Q: What is the target?

A: It is the lactose/cellobiose-specific IIA subunit of a PTS sugar uptake system from Eubacteriales.

Q: The target sequence is MSNVENINLASMNMILSAGNARELYNQSMDCVENGDFTEGERLLARAEQEITEAHKLQTRLLQEAIEEEHPTITVLMVHAQDTIMAVDSEIRLIRRLQKLYRNLACGKEEEG

The starting 68-residue minibinder is DDDDADRDRELLSIFLNRFSQVKSKIPEAIAEDDGSGESQEKIEQLIALAIILARPIAHAIVNILASQ

Here is the predicted structure of the unmutated complex.
Amino acid sequence: MSNVENINLASMNMILSAGNARELYNQSMDCVENGDFTEGERLLARAEQEITEAHKLQTRLLQEAIEEEHPTITVLMVHAQDTIMAVDSEIRLIRRLQKLYRNLACGKEEEG
Amino acid sequence: DDDDADRDRELLSIFLNRFSQVKSKIPEAIAEDDGSGESQEKIEQLIALAIILARPIAHAIVNILASQ
Repeated sequence: MSNVENINLASMNMILSAGNARELYNQSMDCVENGDFTEGERLLARAEQEITEAHKLQTRLLQEAIEEEHPTITVLMVHAQDTIMAVDSEIRLIRRLQKLYRNLACGKEEEG
Repeated sequence: DDDDADRDRELLSIFLNRFSQVKSKIPEAIAEDDGSGESQEKIEQLIALAIILARPIAHAIVNILASQ
């Protein structure tokens, strides 16, 4: 039987990783909007790494649940899974938007 | 992006493997059902686990198709 506390702890770590990714991609957008494309790319890559870490937690949690004699699913586990999928989709959209912005921003000077 | 496609394919493979494991356990749990609440809860949790695995599988498939 899976320990509910362990499932919820792993689920909270997934949610935290997803939240970290959101903070990073927002900071990335701020940099890109200010013309700092190098820092913008670095921050977005870090956001992608946070989602990669969340996926590692997810796959381990699912395997452990499958291996239990009496699997346990929690509401927080379902929420955590949906959260990382949503943030993953947000990051993919952000990357596309930054590419579009770079292509359209040639010639613009910094404007406040 | 090749790195994103590699990650999506690896995740799909992992989640399909997890789904296959759950799918194989469901008939076994049904065959072992002794009518107790514990046996029924086990079957319900296995079905729930299969359902929640379908979400990341669909997500990975959509991401792979979108990258083509």

Where do they meet?

A: Two binder helices lie against a mostly helical site, including target Leu62, Ile66, Met85 and Asp88, and a loop carrying target His70, Pro71 and Ile73. All structures and binding effects here are computed predictions, not laboratory measurements.

Q: Binder Glu38, in helix 2, grazes target His70. Would p.Glu38Trp change binding?

A: Yes, predicted binding is far weaker. No reliable pose emerges, which so slight a contact doesn't explain.

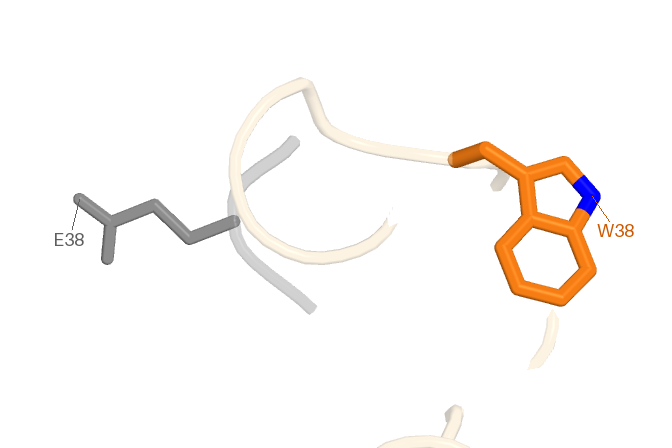
Here p.Glu38Trp is overlaid on the earlier pose, old side chain gray and new orange, with no target residue (blue elsewhere) near enough to draw. Only one of the repeated predictions is pictured each time, with dashes for its possible hydrogen bonds; the text follows the consensus of the predictions, so the two can differ.

Q: Binder Phe15, in helix 1, rests on target Gln58, Thr59 and Leu62; binder Leu49, in helix 2, on target Ala65, Ile66 and Ile73. Would p.Phe15Tyr + p.Leu49Tyr compromise the hold?

A: Likely, and severely. The binder has no convincing placement, perhaps because either new hydroxyl intrudes on nonpolar packing.

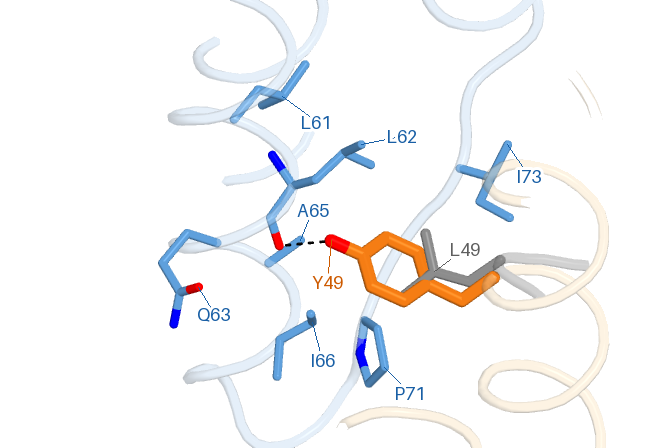
Mutation p.Leu49Tyr appears with target Leu62, Ala65, Ile66 and Ile73.

Q: Binder Asp8 salt-bridges target Arg92, while binder Ala48 skims target Ile73. Would p.Asp8Glu + p.Ala48Val make the binder better?

A: Probably not; it looks far worse. The pose becomes uncertain, for reasons the contacts don't reveal.

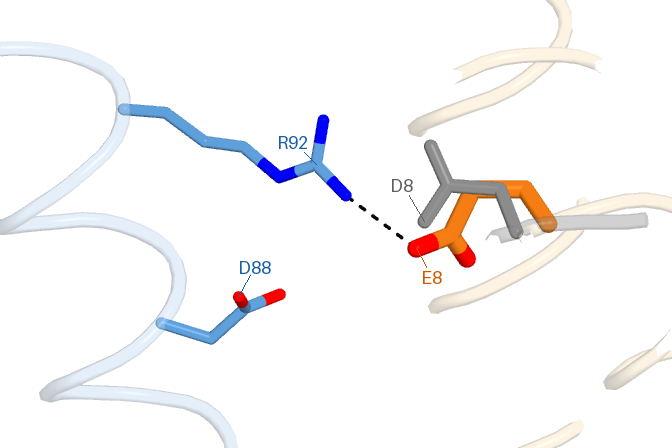
Target Asp88 and Arg92 accompany p.Asp8Glu.

Q: Binder Leu53, in helix 2, leans on target Leu62. Would p.Leu53Ile alter binding?

A: Yes, predicted binding is stronger, and this becomes the template for subsequent steps. Ile53 still meets target Leu62, which binder Arg18 now reaches too. Branching nearer the backbone may fit this nonpolar patch better.

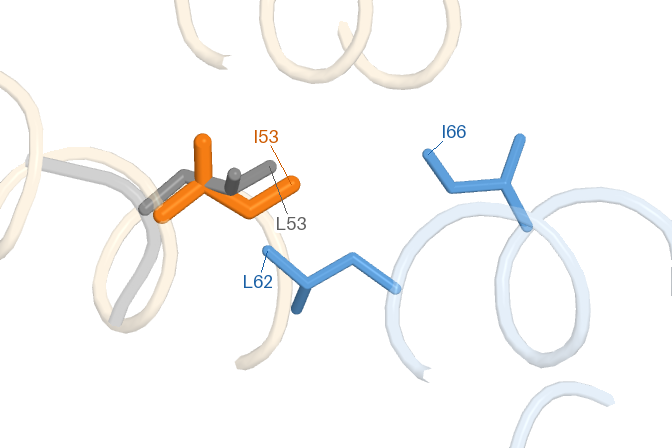
Mutation p.Leu53Ile appears with target Leu62 and Ile66.

Q: Binder Leu11 touches target His55, and binder Gln45 hydrogen-bonds to target Ile73's backbone. Would p.Leu11Phe + p.Gln45Met loosen the hold?

A: Unlikely; it probably stays the same. Phe11 spreads across target Thr52, His55, Lys56 and Thr59, while Met45 trades the bond for contact with target Pro71. Gains and losses may cancel.

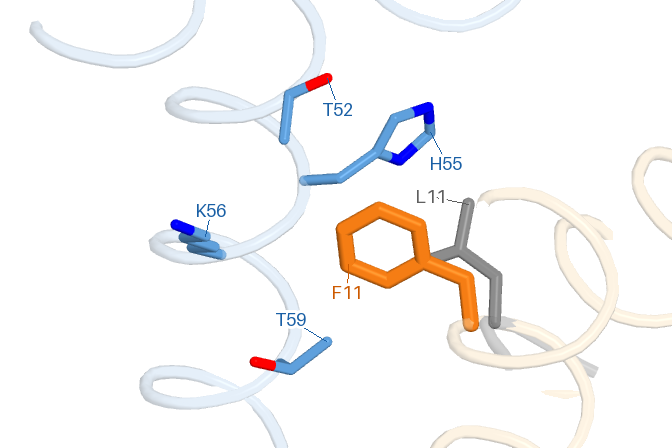
Target Thr52, His55, Lys56 and Thr59 accompany p.Leu11Phe.

Q: Binder Lys25 lies against target Ile66 and hydrogen-bonds to its backbone; binder Arg55 salt-bridges target Asp82. Would p.Lys25His + p.Arg55Trp help?

A: Probably not; it looks worse. His25 scarcely reaches target Ile66, and Trp55 settles on target Met85. Either lost polar link could matter.

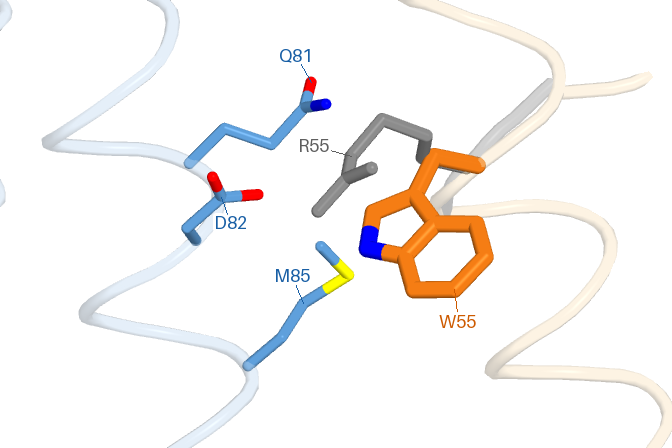
Mutation p.Arg55Trp appears with target Gln81, Asp82 and Met85.

Q: Binder Val22, in helix 1, also touches target Ile66. Would p.Val22Glu affect binding?

A: Yes, modelled binding is far weaker, with no dependable pose. Burying a charge against that nonpolar side chain is probably costly.

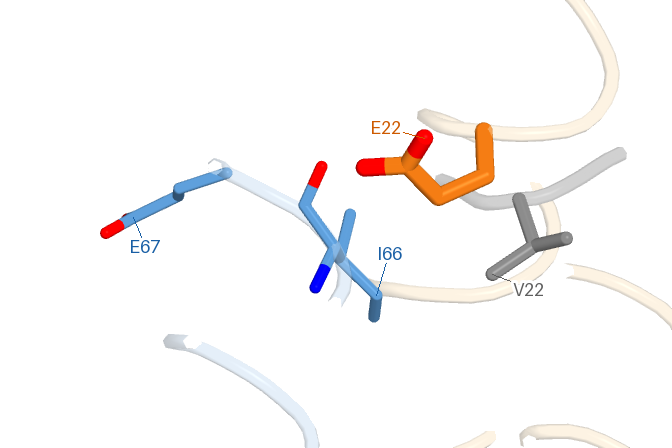
Overlaid on the earlier pose, p.Val22Glu appears with target Ile66 and Glu67.

Q: Binder Arg7 salt-bridges target Asp88 but sits near the like-charged target Arg92. Would p.Arg7Asp + p.Val22Ala compromise the hold?

A: Unlikely; it is probably unchanged. Asp7 has no lasting contact, and Ala22 only brushes target Ile66. Both old contacts seem dispensable, suggesting that the previous step suffers from adding glutamate rather than losing valine.

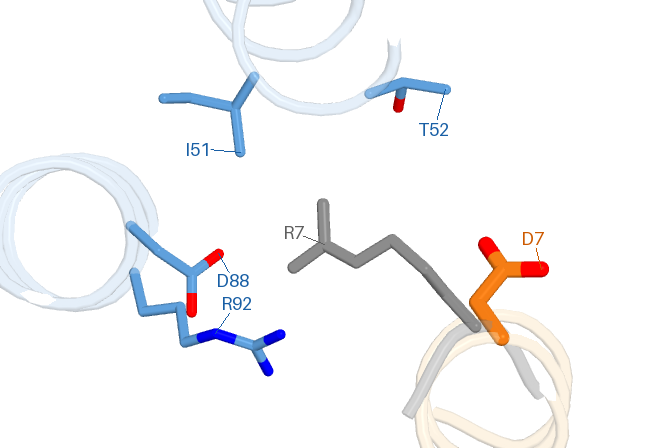
Target Ile51, Thr52, Asp88 and Arg92 accompany p.Arg7Asp.

Q: Binder Leu49 sits on target Ala65, Ile66 and Ile73; binder Ile52 touches target Ile73 and Val78, its backbone bonding to target Gln81. Would p.Leu49His + p.Ile52Val improve things?

A: Probably not; it looks far worse and lacks a credible pose. Like tyrosine, histidine puts a polar ring at binder position 49, a plausible mismatch, though neither is tried alone.

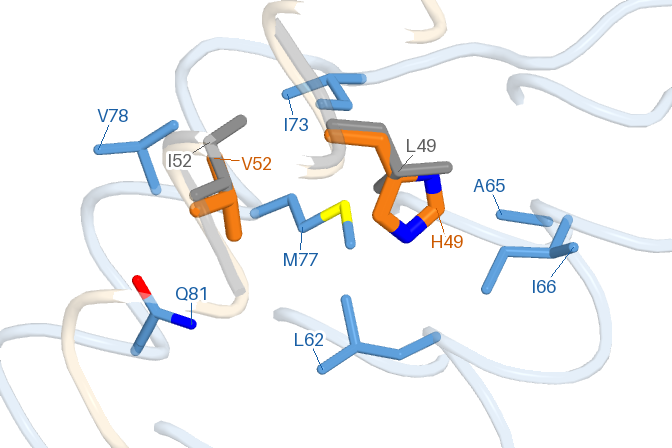
Mutations p.Leu49His + p.Ile52Val appear with target Ala65, Ile66, Ile73, Val78 and Gln81.

Q: Binder Leu46, in helix 2, rests on target Pro71. Would p.Leu46Asp change binding?

A: Yes, binding is expected to be far weaker. No clear pose remains; a short, charged side chain probably covers proline's nonpolar ring poorly.

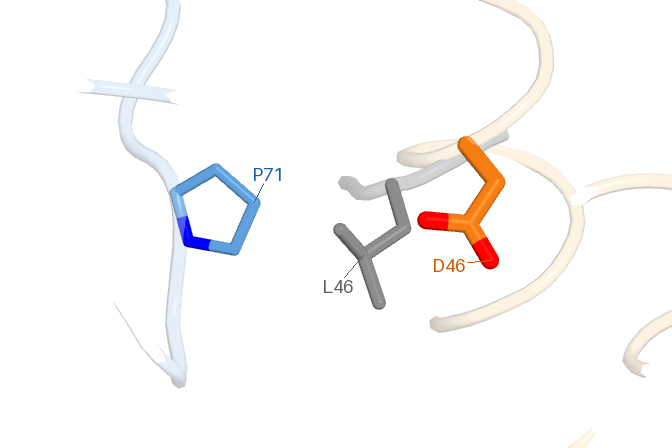
Target Pro71 accompanies p.Leu46Asp.

Q: Binder Asp4 lies near the like-charged target Glu48, and binder Arg55 pairs with target Asp82. Would p.Asp4Glu + p.Arg55Trp weaken the hold?

A: Unlikely; it probably stays the same. Glu4 keeps the unfavorable pairing, and Trp55 again finds target Met85. Tryptophan seems tolerated, which casts suspicion on p.Lys25His in the earlier pair.

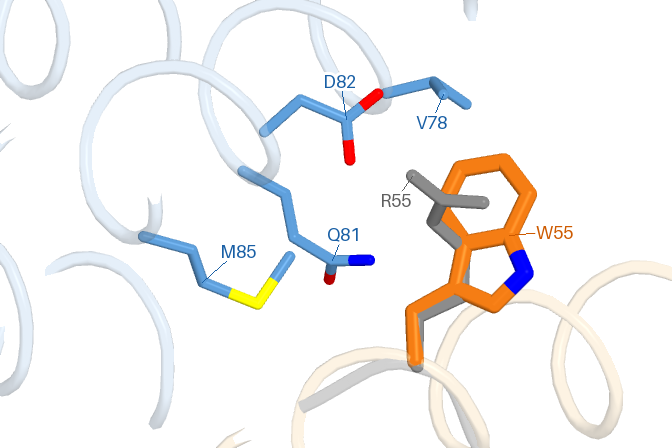
Mutation p.Arg55Trp appears with target Val78, Gln81, Asp82 and Met85.

Q: Binder Gln21 hydrogen-bonds to target Gln63 and touches target Ile66; binder Ala48 grazes target Ile73. Would p.Gln21Phe + p.Ala48Gln make it better?

A: Probably not; it looks worse. Phe21 keeps only the packing, Gln48 finds no stable partner, and binder Lys25 leaves target Ile66. The lost hydrogen bonds may be responsible.

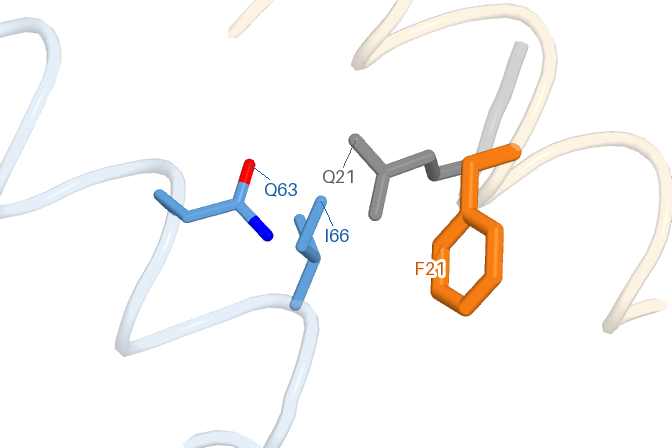
Target Gln63 and Ile66 accompany p.Gln21Phe.

Q: In helix 1, binder Asp4 still neighbors target Glu48. Binder Arg18 hydrogen-bonds to target Gln63 and Thr59's backbone, lying along target Leu62, Gln63 and Ile66. Would p.Asp4Thr + p.Arg18Gln alter binding?

A: Yes, predicted binding is far stronger, making this the template. Thr4 just brushes target Arg92, while Gln18 keeps the hydrogen bonds and touches target Ile66. Binder Arg7 gains a bond to target Thr52, and binder Lys42 a salt bridge to target Glu69. Relieved repulsion, a more compact hydrogen-bonding side chain, or both may help.

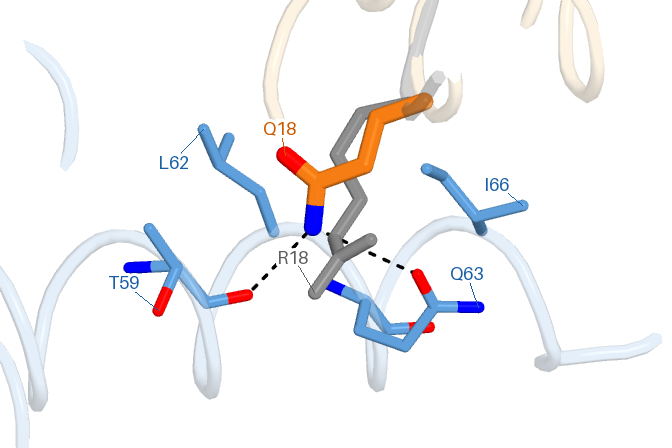
Mutation p.Arg18Gln appears with target Thr59, Leu62, Gln63 and Ile66.

Q: Binder Lys42 also touches target His70, and binder Arg55 still pairs with target Asp82. Would p.Lys42Arg + p.Arg55Ile compromise the hold?

A: Unlikely; it probably stays level. Arg42 meets target His70 and bonds to target Glu69's backbone, while Ile55 rests on target Met85. These contacts may offset the lost salt bridges.

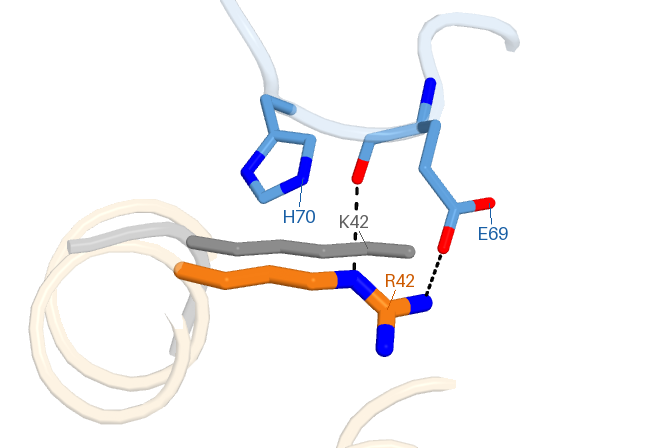
Target Glu69 and His70 accompany p.Lys42Arg.

Q: In helix 2, binder Ala48 hardly reaches target Ile73, while binder His59 touches target Met85 and hydrogen-bonds to target Asp88. Would p.Ala48Leu + p.His59Phe improve the binder?

A: Probably, yes, and it becomes the template. Leu48 sits against target Ile73, and Phe59 covers target Met85 and Asp88. Added nonpolar packing at either position may outweigh the lost bond.

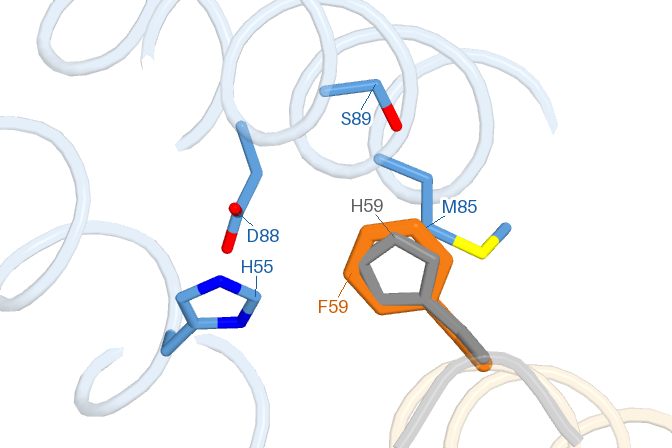
Mutation p.His59Phe appears with target His55, Met85, Asp88 and Ser89.

Q: Binder Glu38 now rests on target His70 and hydrogen-bonds to it. Would p.Glu38Gly + p.Phe59Leu change binding?

A: Yes, modelled binding is weaker. Gly38 nearly loses target His70, and Leu59 retains only target Met85. Reduced coverage, or glycine destabilizing the helix, could explain it.

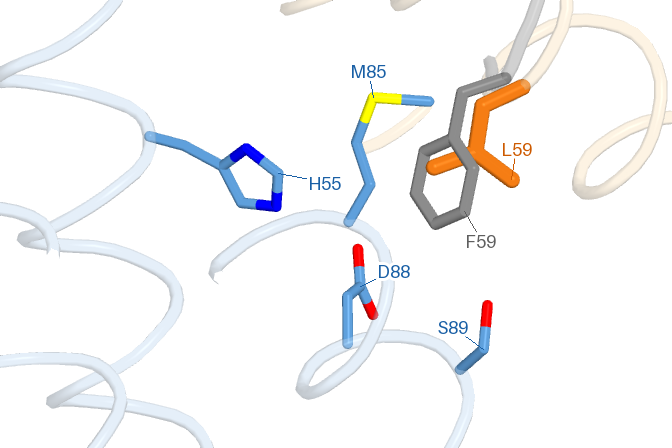
Target His55, Met85, Asp88 and Ser89 accompany p.Phe59Leu.

Q: Would p.Phe59Gln alone, replacing the ring over target Met85 and Asp88, loosen the hold?

A: Yes, it likely would. Gln59 touches target Met85 and hydrogen-bonds to its backbone and to target Ser89, but those bonds apparently cannot replace a broad nonpolar ring.

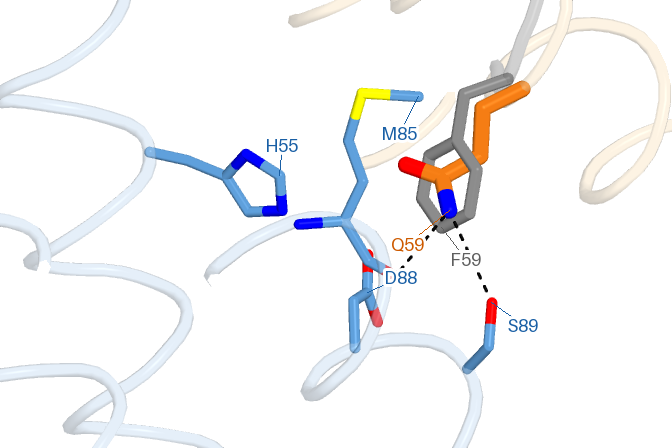
Mutation p.Phe59Gln appears with target His55, Met85, Asp88 and Ser89.

Q: Which design is best overall?

A: The template carrying p.Asp4Thr + p.Arg18Gln + p.Ala48Leu + p.Leu53Ile + p.His59Phe is predicted to be far better than the start, with a confidently modelled interface.

Its sequence is DDDTADRDRELLSIFLNQFSQVKSKIPEAIAEDDGSGESQEKIEQLILLAIIIARPIAFAIVNILASQ

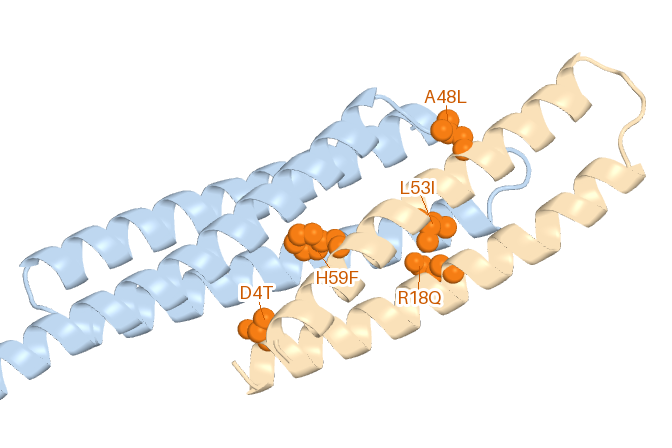
The final complex shows the target pale blue, the binder pale orange and the mutated side chains as orange spheres.

Q: What does this target want from a binder?

A: The predictions favor a nonpolar center: binder Phe15, Leu46, Leu48, Leu49, Ile52 and Ile53 over target Leu62, Ile66, Pro71 and Ile73, plus binder Phe59 on target Met85. Alongside, they favor hydrogen bonds from binder Gln18 and Gln21 to target Gln63, and from binder Lys25 to target Ile66's backbone, perhaps with an uncharged binder position 4. Many of these preferences rest on paired mutations and remain tentative.

Binder positions 7, 11, 42, 45 and 55 look more forgiving. The predictions disfavor acidic side chains at binder positions 22 and 46, tryptophan at 38, glutamine at 59 and probably polar rings at 49.